# Designing a minibinder against a bacterial YCII-related domain

How does a small protein hold on to a surface that is acidic in one place and basic in another? That was the problem posed by this site on a bacterial YCII-related domain-containing protein. Its helices presented a run of glutamates, a group of arginines and a small nonpolar patch of alanines, each calling for different chemistry.

The target sequence: MFIVILNYTAPLDEIDRHLEAHNTWLEENFAAGHFIASGRQDPRTGGLILARANDREELGRILARDPFGRNKVATHTVIDWRPSRASAESQWLLQP

The starting design, a 93-residue minibinder: GKYEDLYFVIPVKNNLDRIKEFVEKIKKEYGVEIKMELRPLAYQVGAPPPKYKYYMVLAVRYDMEELPEEKVDEMEKIIHKFKKEIKKENEKQ

A model of the two together, with the target as the first chain:
Amino acid sequence: MFIVILNYTAPLDEIDRHLEAHNTWLEENFAAGHFIASGRQDPRTGGLILARANDREELGRILARDPFGRNKVATHTVIDWRPSRASAESQWLLQP
Amino acid sequence: GKYEDLYFVIPVKNNLDRIKEFVEKIKKEYGVEIKMELRPLAYQVGAPPPKYKYYMVLAVRYDMEELPEEKVDEMEKIIHKFKKEIKKENEKQ
Repeated sequence: MFIVILNYTAPLDEIDRHLEAHNTWLEENFAAGHFIASGRQDPRTGGLILARANDREELGRILARDPFGRNKVATHTVIDWRPSRASAESQWLLQP
Repeated sequence: GKYEDLYFVIPVKNNLDRIKEFVEKIKKEYGVEIKMELRPLAYQVGAPPPKYKYYMVLAVRYDMEELPEEKVDEMEKIIHKFKKEIKKENEKQ
């Protein structure tokens, strides 16, 4: 499992110009089962995605299609994360 | 291993046949496989889905060695343009 941190590298008005395309990319990857959750950082310096992929190479291909990265308004930091504890409703997160 | 999957989401109201026709054109033009899955927009436990709010998930599979990235990008743009057209139609109903 992966934590993807989006780091904005452009002013927020430039980020907002690409937001619709970025949200479409998110929607597609939620439908694919690649993304579990996503959200905006507070303060608004970026975002965070909780993701599943077979490996970092597959995740890299998914992230390469992010309009924020393609338009050079954000970068991605990837953390390989292995949850070891979860609530009763979220025990499925502990599956490999 | 040489295959990649891309997923697209198209909102559905009274235009399912038009979406199916579009999918066939993309399959033919790009030589890709497309699986379609109709999902209700709301997957809320205990609540009925909206009567007319469904979406079509398109699972597009292509051979990475035979379809250049430039063609994949072109296909993506065409599908996203079609989605925008469908959204406008749905809003007028």

Nothing here was measured: the structures were computed, and each mutation's effect was inferred from the predicted interface.

At the start, the binder's first strand lay along the target, reaching from target Arg61 and Arg65 to Ala32, Glu28 and Glu27. Its second and third strands met target Ala31. Its second helix offered Asp73 and Glu76 to target Arg65 and Arg70, and His80 and Lys83 to the acidic stretch. Each trial mutated the best binder so far, which we will call the parent, and was compared with it.

1. Arginine 39 to lysine was predicted to bind far worse. In the parent, this second-strand arginine hydrogen-bonded to the backbone of target Ala31, whereas the variant could not be placed on the target with confidence. Lysine kept the charge, so arginine's reach or hydrogen-bonding geometry probably mattered.

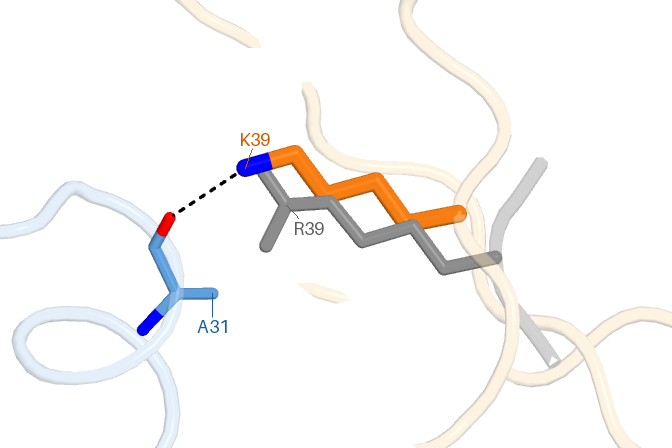
Arginine 39 to lysine near target Ala31, with the old side chain in gray, the new one in orange and the target residue in blue. These views use one predicted model apiece and draw its polar contacts as dashes; only those that persist from model to model count as bonds in the text.

2. Valine 9 to asparagine, together with methionine 64 to glutamate, underperformed badly in silico. Binder Val9 had rested against target Glu27, while Met64, in a loop, only grazed target Arg61. No reliable binding arrangement emerged. Both mutations made a nonpolar side chain polar, and either could have been responsible.

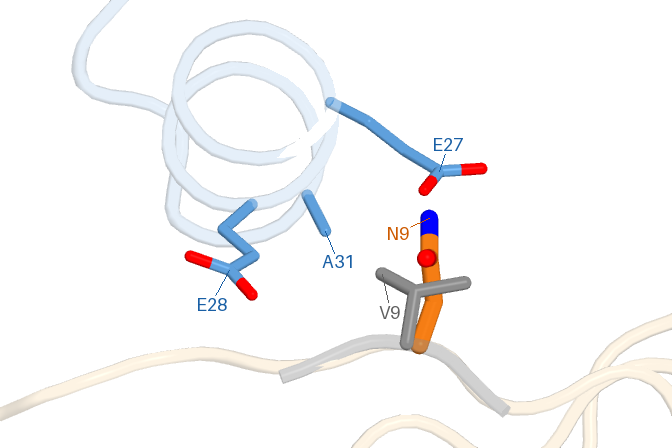
Valine 9 to asparagine, with the variant laid onto the parent's pose beside target Glu27, Glu28 and Ala31.

3. With tyrosine 7 to lysine and glutamate 76 to glutamine, predicted affinity was much lower. Binder Tyr7 had covered target Ala32, and Glu76 had formed salt bridges with target Arg65 and Arg70. The variant's position was uncertain, plausibly because it lacked the aromatic ring, the negative charge or both.

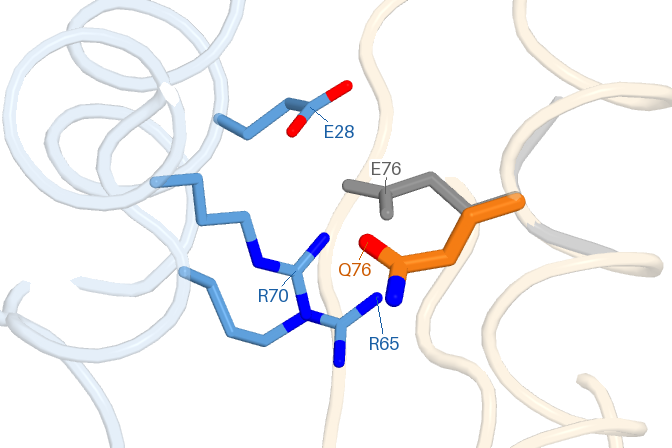
Glutamate 76 to glutamine, with the variant superimposed on the parent's pose near target Glu28, Arg65 and Arg70.

4. Glutamate 76 to aspartate, on its own, was predicted to be strongly deleterious. The charge stayed, but the side chain was one carbon shorter, and no convincing complex formed in the model. This suggested that the acid needed glutamate's length to engage target Arg65 and Arg70 together.

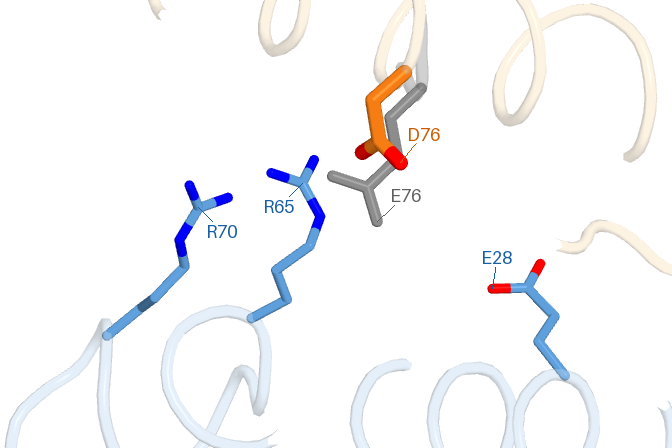
Glutamate 76 to aspartate, shown with target Glu28, Arg65 and Arg70.

5. Valine 72 to phenylalanine was predicted to diminish binding sharply. This valine, on the binder's second helix, had only brushed target Arg65. A large ring may have crowded its neighbours, although without a dependable model of the complex that remained a guess.

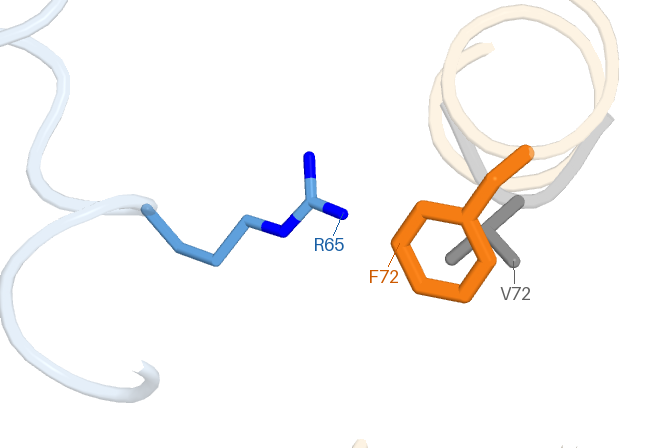
Valine 72 to phenylalanine beside target Arg65.

6. Phenylalanine 8 to tyrosine came with valine 9 to leucine, and the pair was predicted to bind much worse. The original first-strand residues had leaned on target Glu28 and Glu27, respectively. The variant had no well-defined placement, so perhaps there was little room for an extra hydroxyl or a longer branched side chain.

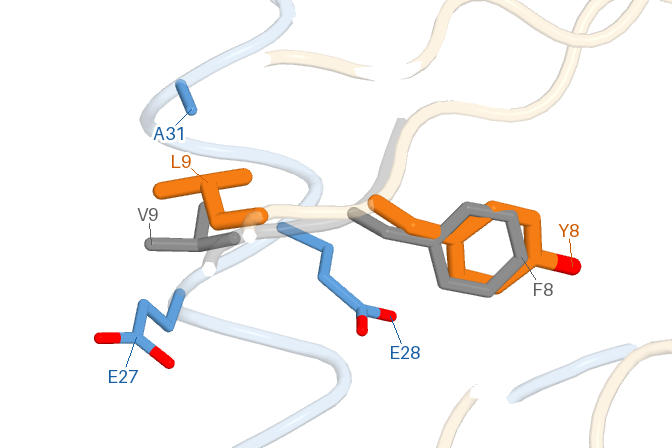
Phenylalanine 8 to tyrosine and valine 9 to leucine, with target Glu27, Glu28 and Ala31.

7. Tyrosine 7 to tryptophan, with lysine 13 to glycine, gave far lower predicted affinity. Binder Tyr7 had touched target Ala32, whereas Lys13 sat in a loop with no lasting contact. The modelled complex became unreliable, and the trial could not distinguish the effect of a bulkier ring from that of a more flexible loop.

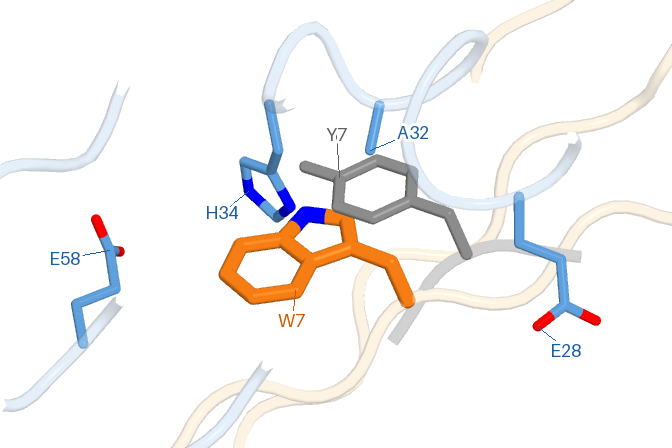
Tyrosine 7 to tryptophan among target Glu28, Ala32, His34 and Glu58.

8. The combination of glutamate 4 to isoleucine and histidine 80 to asparagine greatly underperformed in silico. Binder Glu4 had paired with target Arg61, and His80 had lain against target Thr24 and Glu28, hydrogen-bonding to the latter. Isoleucine offered no polar group and asparagine no ring. Either loss might explain why the variant found no clear position.

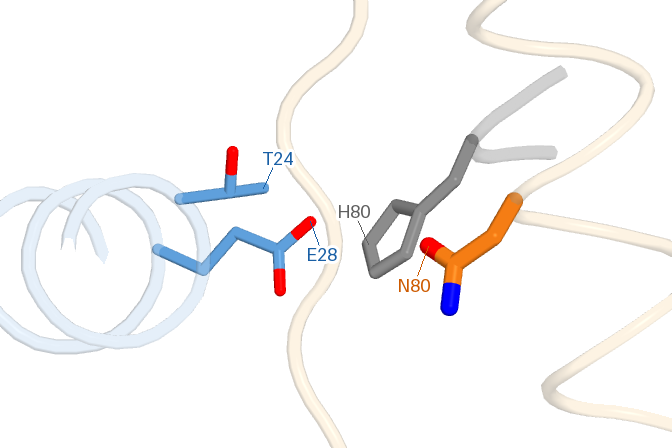
Histidine 80 to asparagine next to target Thr24 and Glu28.

9. Phenylalanine 8 to lysine was predicted to be highly deleterious. The ring had pressed against target Glu28, so a positive charge might have seemed a natural partner. Yet no trustworthy complex resulted. The position apparently depended more on phenylalanine's shape and nonpolar surface than on complementing the nearby charge.

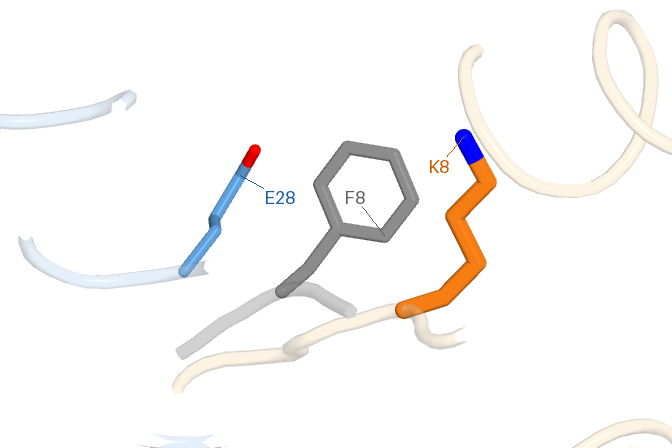
Phenylalanine 8 to lysine beside target Glu28.

10. For aspartate 73 to alanine, predicted affinity was far lower. Binder Asp73 had made salt bridges with target Arg65 and Arg70, which a methyl group cannot do. The binder's placement became doubtful, consistent with this acid helping to anchor the second helix.

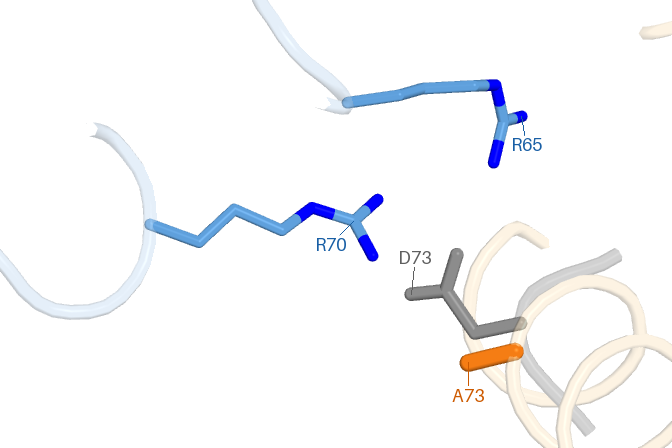
Aspartate 73 to alanine, with target Arg65 and Arg70.

11. Tyrosine 55 to isoleucine was predicted to boost binding greatly, and the variant became the parent. Neither side chain at this third-strand position kept contact with the target, so the contacts did not explain the gain. Isoleucine generally suits strands, and it may have steadied the sheet that carried the binding residues.

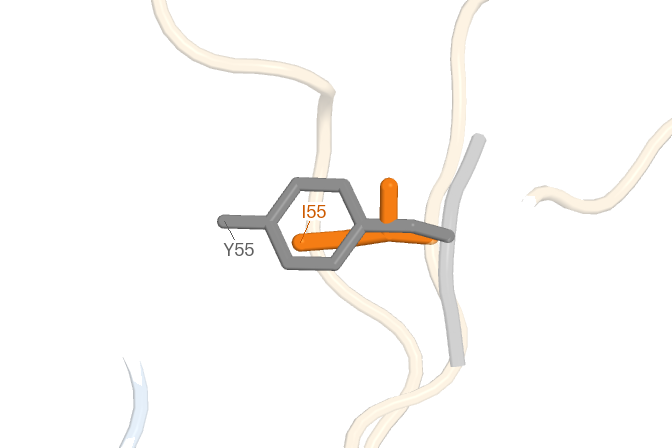
Tyrosine 55 to isoleucine, with no target residue close enough to be drawn.

12. Arginine 39 to methionine, combined with glutamate 76 to lysine, was predicted to bind far worse than the new parent. Methionine could not supply the side-chain hydrogen bond to target Ala31, and lysine put a positive charge where an acid had met target Arg65 and Arg70. Either change could account for the absence of a credible complex.

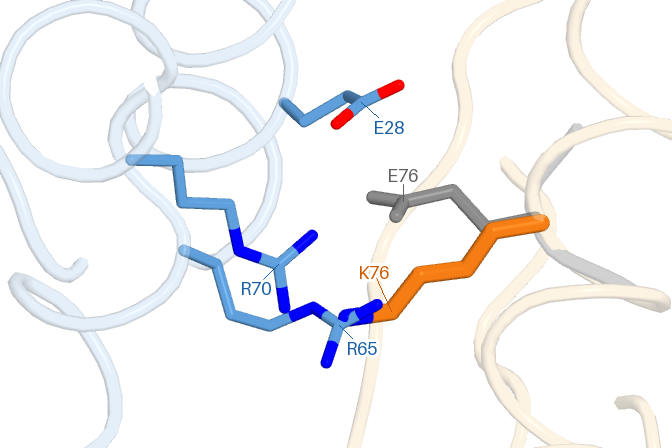
Glutamate 76 to lysine, with the variant laid onto the parent's pose near target Glu28, Arg65 and Arg70.

13. Tyrosine 43 to proline, with lysine 83 to arginine, outperformed the parent in silico, and both mutations were carried forward. Binder Arg83 kept the salt bridge to target Glu27 and added packing against Thr24. Elsewhere, binder Val9 gained contact with target Glu28, and binder Glu76 no longer sat close to that like charge. Loop position 43 had no persistent contact before or after, but proline might have stiffened the loop, so neither mutation could take sole credit.

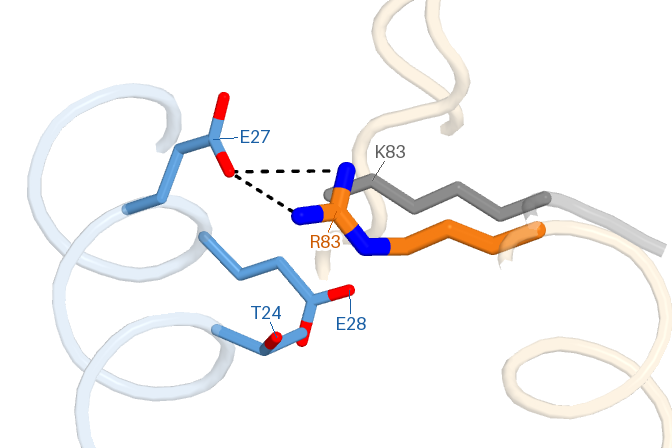
Lysine 83 to arginine, with target Thr24, Glu27 and Glu28.

14. Glutamate 76 to aspartate, this time with lysine 87 to arginine, was predicted to diminish binding. Binder Arg87 formed a salt bridge with target Glu20, which the lysine had scarcely reached. However, Asp76 held target Arg65 while losing Arg70, and binder Glu69 lost its own bridge to Arg65. These losses seemed to outweigh the gain, in keeping with trial 4.

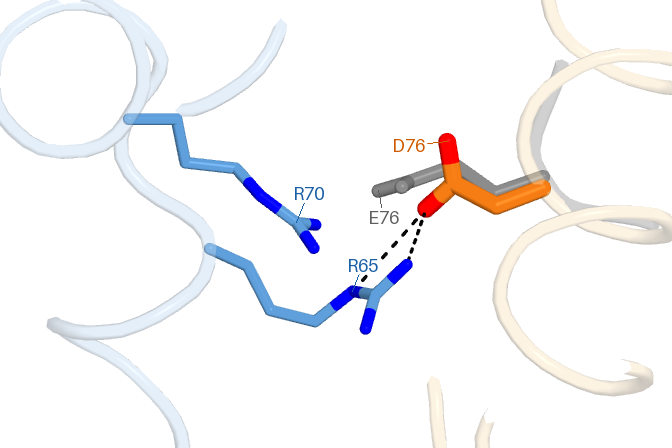
Glutamate 76 to aspartate beside target Arg65 and Arg70.

15. Predicted affinity was much lower with glutamate 4 to asparagine and valine 9 to asparagine. At binder position 4, a hydrogen bond replaced the salt bridge to target Arg61. Asn9 retained the packing and backbone hydrogen bond with target Glu28 but lost contact with Glu27. Binder Val57 also left target Ala31, while Met64 settled against target Arg61. Asn9 had also appeared in trial 2, which cast suspicion on it without isolating its effect.

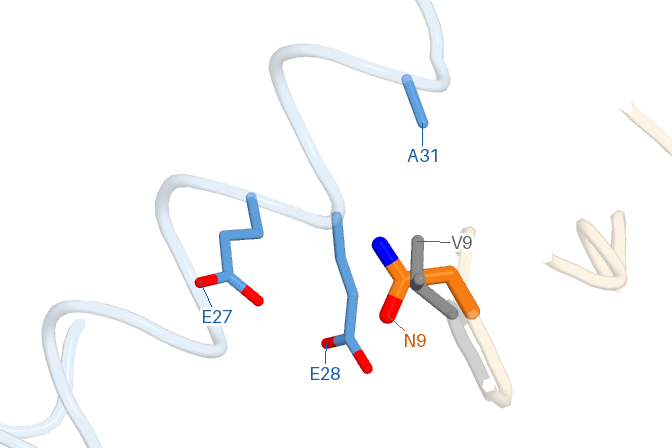
Valine 9 to asparagine, with target Glu27, Glu28 and Ala31.

16. Glutamate 4 to glutamine was predicted to be roughly neutral, and the parent was retained. Binder Gln4 still lay against target Arg61, with a hydrogen bond in place of the salt bridge. The charge therefore appeared dispensable here, at least with a polar side chain of the same length.

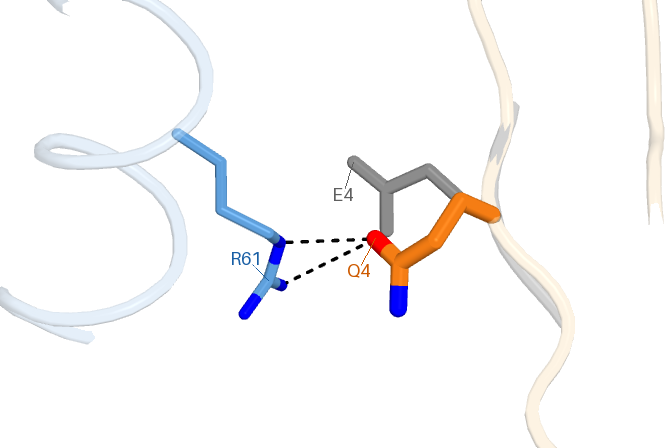
Glutamate 4 to glutamine next to target Arg61.

17. Tyrosine 7 to methionine underperformed the parent in silico. Both side chains rested on target Ala32, so the contacts alone did not account for the difference. A flat, rigid ring may have covered that small patch better than a flexible chain.

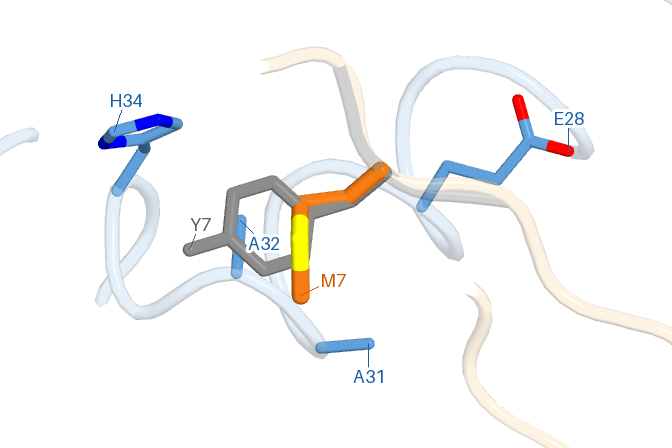
Tyrosine 7 to methionine among target Glu28, Ala31, Ala32 and His34.

18. Leucine 41 to lysine was predicted to be beneficial, and it was kept. The leucine, in a binder loop, had made no consistent contact, whereas lysine formed a salt bridge with target Glu27. Binder Arg83 still paired with that glutamate too, so the gain plausibly came from extra positive charge facing the acidic stretch.

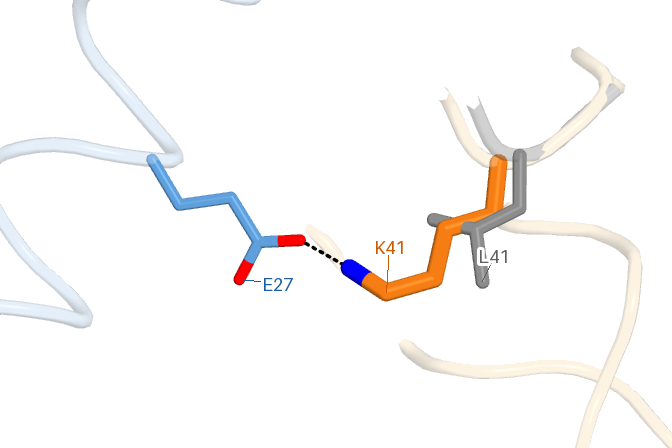
Leucine 41 to lysine beside target Glu27.

That last variant ranked best overall and was predicted to bind far better than the start, with a confidently modelled interface. It carried leucine 41 to lysine, tyrosine 43 to proline, tyrosine 55 to isoleucine and lysine 83 to arginine.

Its sequence: GKYEDLYFVIPVKNNLDRIKEFVEKIKKEYGVEIKMELRPKAPQVGAPPPKYKYIMVLAVRYDMEELPEEKVDEMEKIIHKFRKEIKKENEKQ

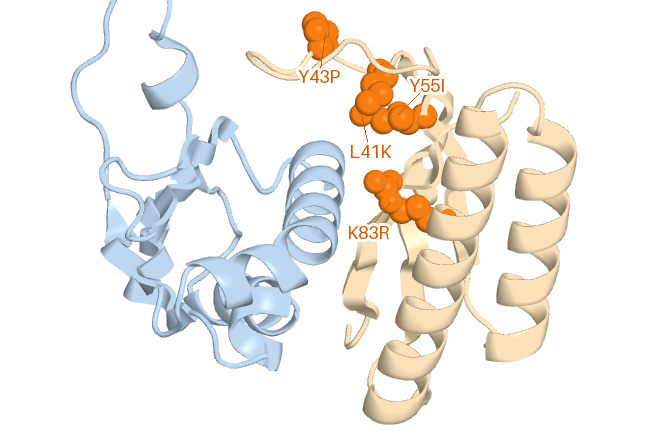
The whole final complex, with the target in pale blue, the binder in pale orange and the side chains that differ from the start as orange spheres.

So what did this target want from a binder? Facing target Arg65 and Arg70, the predictions favored acids of suitable reach: binder Asp73 and Glu76, joined by Glu69 at Arg65. Along the acidic stretch, the favored design set Lys41 and Arg83 against target Glu27, Lys87 against target Glu20, and His80 across target Thr24 and Glu28. Opposite target Arg61, either glutamate or glutamine served at binder position 4.

On the binder's sheet, the predictions favored Tyr7 over target Ala32, Phe8 and a compact Val9 against the target's glutamates, and Arg39 bonding to the backbone of target Ala31. Binder Leu6 and Val57 completed the packing, and isoleucine was strongly preferred to tyrosine at position 55, away from direct contact.

The clearest things to avoid, each predicted to diminish binding on its own, were removing the acid at binder position 73, shortening it at 76, and placing lysine at 8 or 39, phenylalanine at 72 or methionine at 7. In these predictions, a suitable charge was not enough unless the side chain also had the length and shape to fit.